The target is a Cullin-2-like protein from Amniota.

Target sequence: MSLKPRVVDFDETWNKLLTTIKAVVMLDYVERATWNDRFSDIYALCVAYPEPLGERLYMETKFFLENHVRHLHKTVLDSEEKVLVMYYRNWDEYSKGAEYMDCLYRYLNTQFIKKNKLTEADLQYGYGGVDMSEPLMEIGELALDMWRRLMIEPLQAALIRMLLCEIKK

Starting minibinder sequence: MKILVARASAALLQTMSDPKLTLKYVDVFINYTQAVEGDPKNSDEERLTGKEMKKKWKRIKVRAEAKDAEERRN

Here is the predicted structure of the unmutated complex.
Amino acid sequence: MSLKPRVVDFDETWNKLLTTIKAVVMLDYVERATWNDRFSDIYALCVAYPEPLGERLYMETKFFLENHVRHLHKTVLDSEEKVLVMYYRNWDEYSKGAEYMDCLYRYLNTQFIKKNKLTEADLQYGYGGVDMSEPLMEIGELALDMWRRLMIEPLQAALIRMLLCEIKK
Amino acid sequence: MKILVARASAALLQTMSDPKLTLKYVDVFINYTQAVEGDPKNSDEERLTGKEMKKKWKRIKVRAEAKDAEERRN
């Protein structure tokens, strides 16, 4: 394996990743070769030159997940008489997709755990490089955090009320 | 509708972050799934779903009790 620096076009690589992760979270078929190429693309971004692009990849993935969960939330709100059905279908799909995304992002997850631990150790000396306004999470955990913040928090009271009403029937 | 209620409630409480809110409602749903399991008027599918969700709800309750106890210590 060569130790040569890797120059990577982030926008081009991200556009390919975005297409694939949309399919993954919707549980659409992804060919094994495509999956392997995206796995390699994540690696390439993490080791990119002149600077690693893992933080940028994380933030773009977070933005994607936020927008996806906001969309799913809207579909639940728009379903009227089928709110419980849409909630459960979306949860079943999203939770499975999150597991697949966590697997695809294995290299980023491993590197962010290392960087996060070093950043925490470095905080007393003023080291920078990663925005510490929110905790960094493995992608599967991040996906579930987005679900809690953007789906559960706004809907839990209504969902509980609907469930209790159905139980009384 | 009984299958949907059992599945949706388990999905909701499994994903809630507040253990006190979970514990407020978990017994209502355990009792419901137990009733679904035990009612001979329900189909075999409904009774099996009730049994499976009851087990899931009991695990959710144990987790929420542990998380609530941990939060009180901190």

All structures and binding effects described here are computed by a model, not measured.

Problem: How does a binder mutant with Ala11Ser, Thr15Asn and Gln34Glu compare with the starting design?

Solution: It is favored by the calculation and becomes the baseline. In helix 1, Ala11 rests against the target's Tyr88 and Trp91, whereas serine hydrogen-bonds to Tyr87 and Trp91. Asn15 keeps threonine's contacts with target Trp91, Trp147 and Ile152 but loses a backbone hydrogen bond to Arg148. Position 34, in helix 2, stays off the interface. The serine hydroxyl plausibly suits the polar groups on those aromatic rings, though no mutation is tested alone.

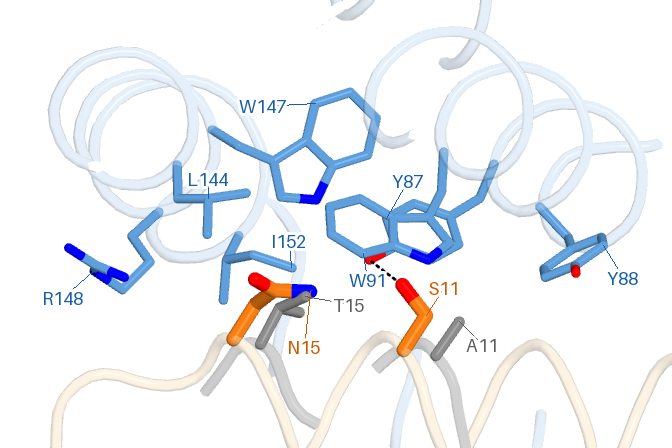
Thr15Asn and Ala11Ser, with old side chains gray, new ones orange, and target residues including Tyr87, Trp91 and Trp147 blue. These views use one predicted model apiece and draw its polar contacts as dashes; some don't hold up in repeat predictions, and the text doesn't count them.

Problem: What happens with Ser11Thr and Tyr25Val?

Solution: The calculation disfavors the pair, so the baseline stands. Thr11 touches target Tyr88 and Trp91 without serine's hydrogen bonds. In helix 2, Tyr25 lies against target Ile160 and Leu164, while the shorter valine only grazes Ile160. Either loss could be responsible.

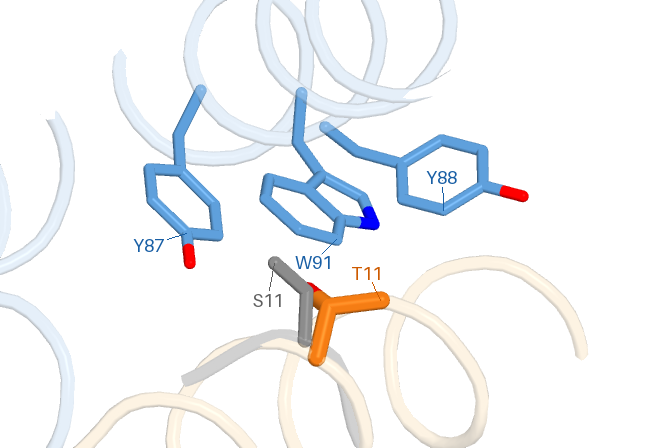
Ser11Thr beside target Tyr87, Tyr88 and Trp91.

Problem: How do Leu48Lys and Arg59Lys fare?

Solution: They make little difference and are not kept. Both sit in helix 3, with no lasting target contact before or after.

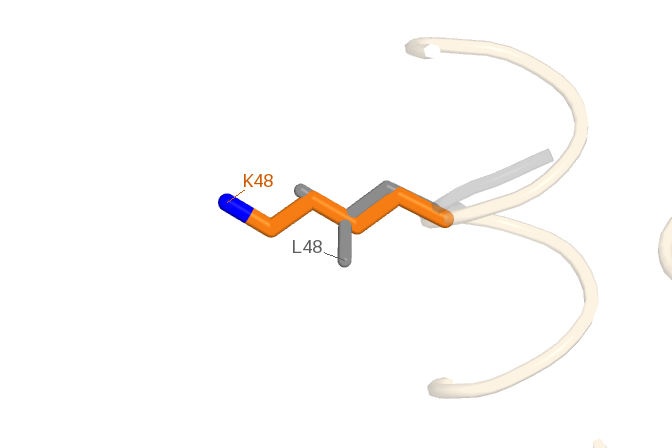
Leu48Lys, with no target residue close enough to draw.

Problem: What does Ala69Glu do?

Solution: The result is essentially unchanged, and alanine stays. The mutation adds a negative charge to helix 3 at a spot where neither side chain engages the target.

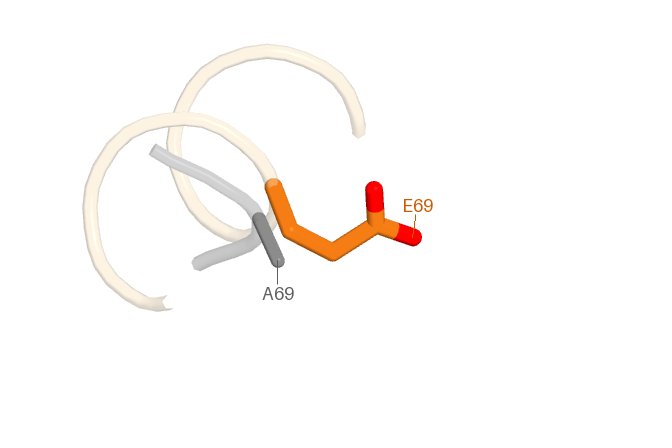
Ala69Glu, with no target residue nearby.

Problem: What follows from Leu21Gln and Tyr25Asp?

Solution: This mutant is disfavored and dropped. In helix 2, Leu21 and Tyr25 both cover target Ile160, and the tyrosine also reaches Leu164. Gln21 merely brushes target Gln156, and Asp25 hardly reaches Ile160. Polar replacements probably make a poor cover for this hydrophobic patch.

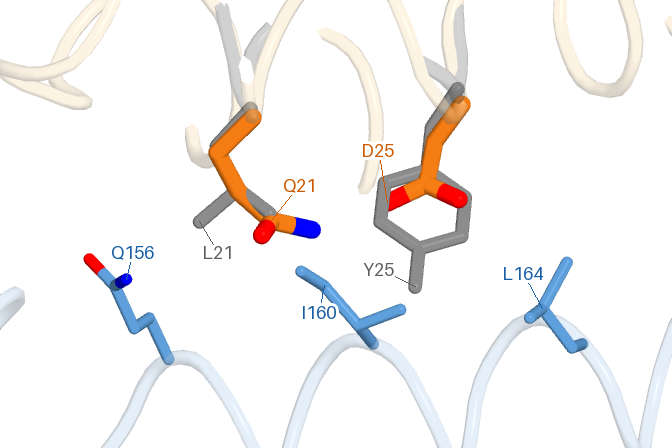
Tyr25Asp and Leu21Gln with target Gln156, Ile160 and Leu164.

Problem: How does the design respond to Leu12Tyr and Gln14Tyr?

Solution: The calculation strongly disfavors them, and neither is kept. In helix 1, Leu12 nestles among target Ile152, Gln156, Leu159 and Ile160, while Gln14 only skims Trp91. The mutant cannot be placed reliably on the target, so its contacts are unknown. Tyrosine may be too bulky for the leucine's niche, although the two mutations are not separated.

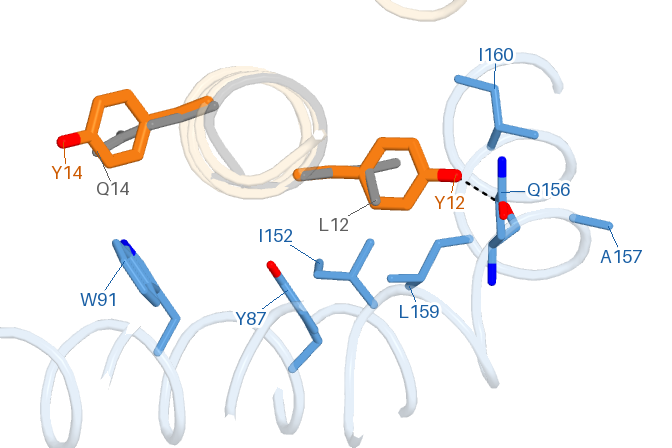
Leu12Tyr and Gln14Tyr among target residues including Trp91, Ile152, Gln156, Leu159 and Ile160.

Problem: What is the effect of Lys41Glu?

Solution: It is strongly favored, and this mutant becomes the baseline. Neither side chain at this loop position makes a lasting target contact, so contacts do not explain the gain. Removing a positive charge might affect the binder's own fold or its overall electrostatics.

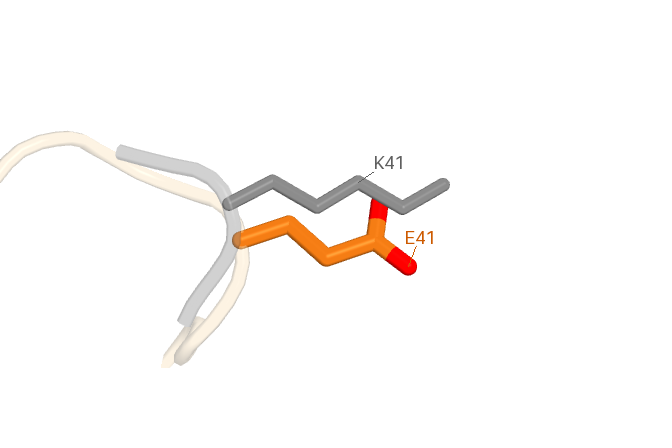
Lys41Glu, with no target residue within drawing range.

Problem: Where do Ala6Met and Arg59Lys leave the design?

Solution: The calculation favors the pair, and both join the baseline. Neither position 6 in helix 1 nor position 59 in helix 3 holds a target contact before or after. Elsewhere, binder Arg63 now approaches target Arg148, a like-charge pairing that would ordinarily repel. The contacts leave this gain unexplained.

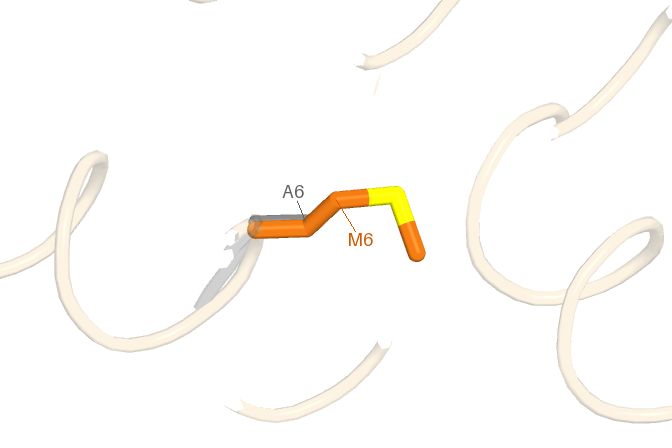
Ala6Met, with no target residue near enough to show.

Problem: How do Arg7Lys and Val62Lys compare with the baseline?

Solution: They come out about level and are set aside. In helix 1, lysine leans on target Tyr88 as arginine does, presumably because both offer a long aliphatic stem. Position 62, in helix 3, remains off the interface.

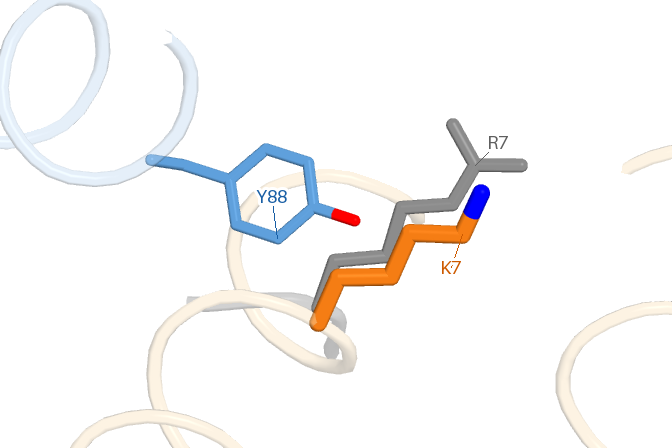
Arg7Lys next to target Tyr88.

Problem: What comes of Tyr32Phe and Ala35Glu?

Solution: The calculation shows no clear preference, so the baseline holds. Either ring at position 32 meets target Ile167, suggesting that the hydroxyl is dispensable. Position 35, also in helix 2, has no regular target partner in either form.

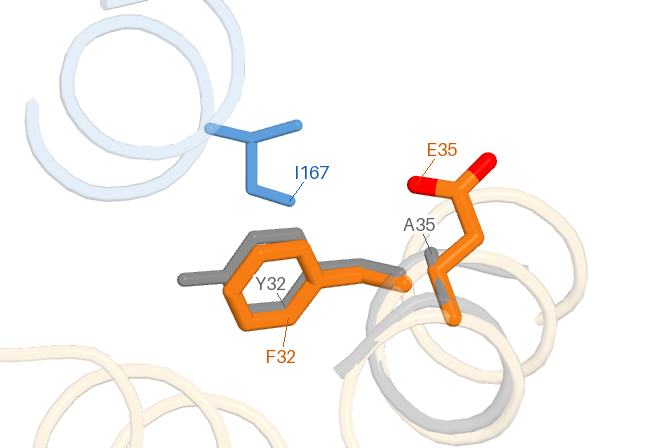
Tyr32Phe and Ala35Glu with target Ile167.

Problem: How does a mutant with Leu4Tyr and Ser9Leu perform?

Solution: It is heavily disfavored and discarded. In helix 1, Leu4 spans target Leu84, Val85 and Tyr88, but tyrosine retains only Tyr88. Position 9 still touches target Leu163, while binder Phe29 loses that contact and binder Met16 loses target Gln156. The larger side chains may keep the helices from seating well, though neither can be blamed alone.

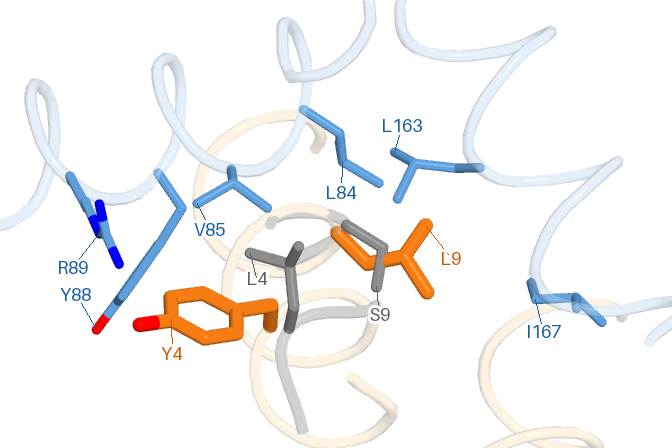
Leu4Tyr and Ser9Leu with target residues including Leu84, Val85, Tyr88 and Leu163.

Problem: What do Arg7Tyr and Ser17Asp do together?

Solution: The outcome hardly shifts, and neither is adopted. Tyr7 preserves the contact with target Tyr88. In the loop after helix 1, Ser17 hydrogen-bonds to target Glu153, whereas aspartate only grazes Arg148. That bond appears expendable, unless the tyrosine offsets its loss.

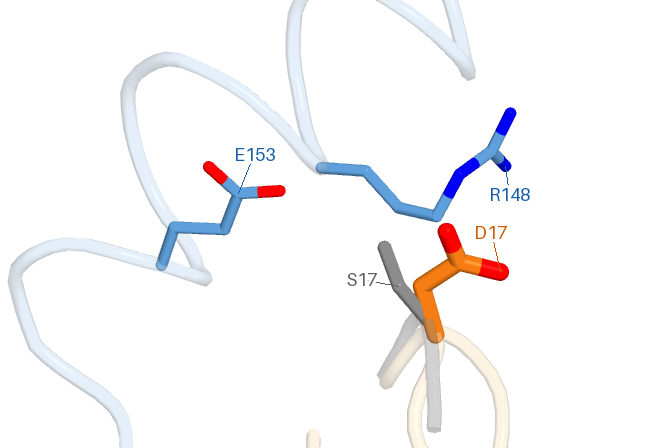
Ser17Asp with target Arg148 and Glu153.

Problem: What is the result of Gln14Met and Glu41Gly?

Solution: It is a near tie, which leaves the baseline in place. Met14 settles against target Trp91, which glutamine only skims, and position 41 still has no target partner. The earlier gain at 41 may owe more to losing lysine than to gaining glutamate, though methionine could be masking a cost.

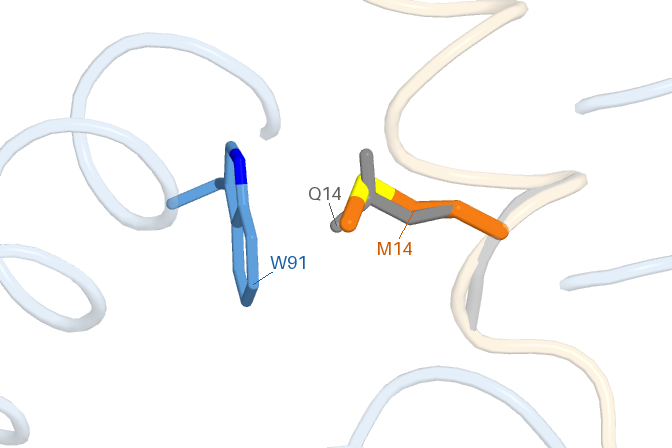
Gln14Met beside target Trp91.

Problem: How does the calculation treat Met16Arg and Tyr25Arg?

Solution: They are strongly disfavored and not carried forward. In the baseline, loop residue Met16 touches target Gln156, and Tyr25 covers target Ile160 and Leu164. No dependable bound arrangement emerges for the mutant. Placing charges beside this hydrophobic surface is a plausible cause.

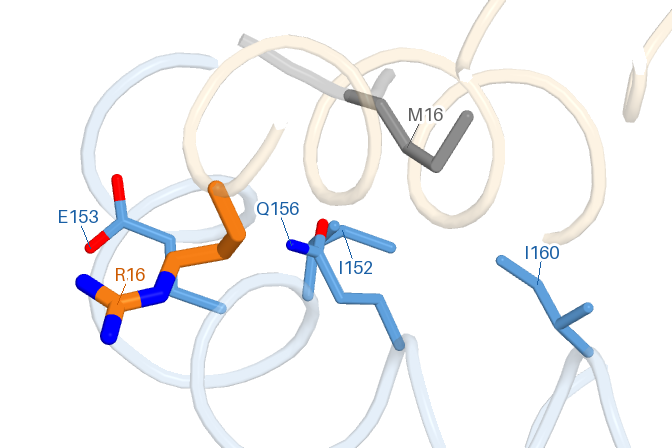
Met16Arg laid onto the earlier design's pose, with target Ile152, Glu153, Gln156 and Ile160.

Problem: What happens when Tyr25His, Val28Phe and Arg63Gln are combined?

Solution: The combination is neither favored nor disfavored, and the baseline remains. His25 keeps target Ile160 but loses Leu164. One helical turn away, Phe28 rests on that leucine, which valine scarcely reaches, so one ring may compensate for the other. Gln63 removes the like-charge pairing with target Arg148, without a net gain for the mutant.

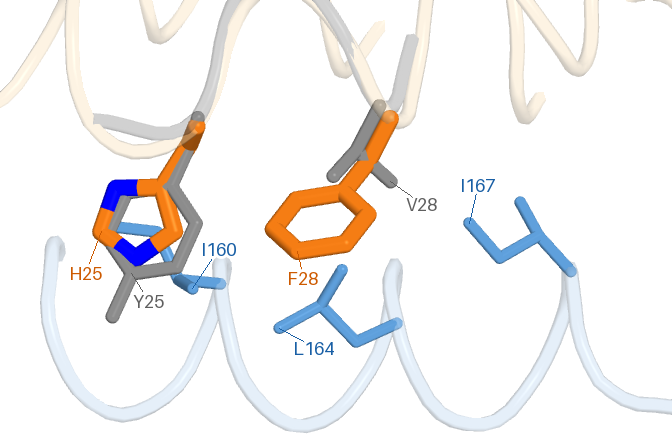
Tyr25His and Val28Phe with target Ile160, Leu164 and Ile167.

Problem: How does Arg7Ile fare?

Solution: The calculation disfavors it, so arginine stays. Isoleucine still meets target Tyr88, but binder Asn15 loses target Trp91 while binder Ala8 gains Tyr87. Since mutants with lysine or tyrosine here are tolerated, the shorter, beta-branched side chain may shift how helix 1 sits.

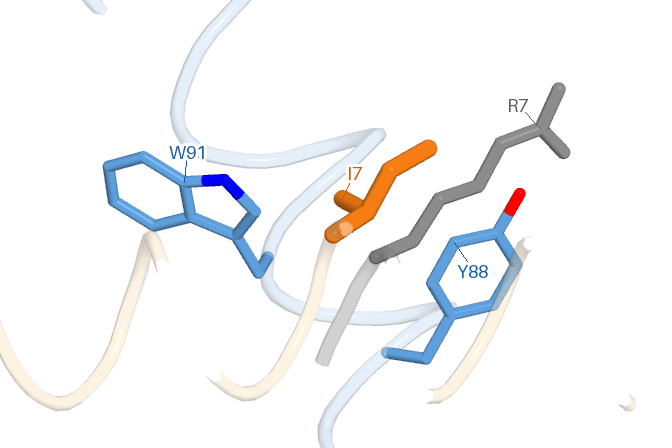
Arg7Ile with target Tyr88 and Trp91.

The best design overall carries Ala6Met, Ala11Ser, Thr15Asn, Gln34Glu, Lys41Glu and Arg59Lys. It is strongly favored over the start, and its interface is predicted with confidence.

Final sequence: MKILVMRASASLLQNMSDPKLTLKYVDVFINYTEAVEGDPENSDEERLTGKEMKKKWKKIKVRAEAKDAEERRN

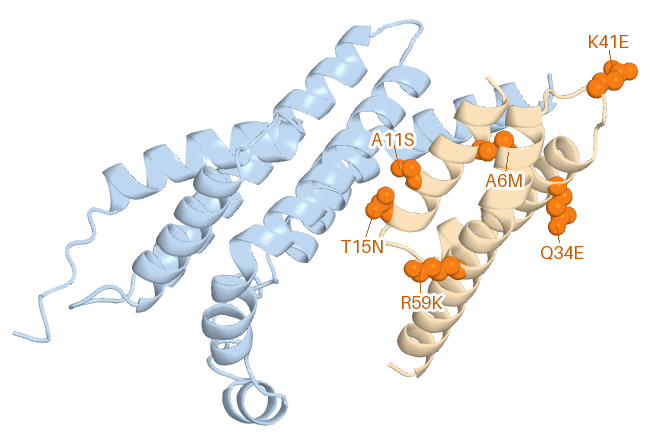
The whole final complex, with the target pale blue, the binder pale orange, and side chains that differ from the start as orange spheres.

The predictions favor a binder that covers this target's hydrophobic helical surface with well-sized side chains. On binder helix 1, that means leucine at 4 against target Leu84, Val85 and Tyr88, and leucine at 12 among target Ile152, Leu159 and Ile160. Serine at 11 supplies hydrogen bonds to target Tyr87 and Trp91, asparagine at 15 meets Trp91, Trp147 and Ile152, and a long or aromatic residue at 7 lies on Tyr88. On binder helix 2, aromatic rings at 25, 29 and 32 cover target Ile160, Leu163, Leu164 and Ile167. Away from the interface, glutamate is much preferred to lysine at binder position 41.

The predictions argue against isoleucine at binder position 7. From mutations tested only in combination, they also suggest avoiding added bulk at 4, 9, 11 and 12, arginine at 16, glutamine at 21, and small or charged side chains at 25.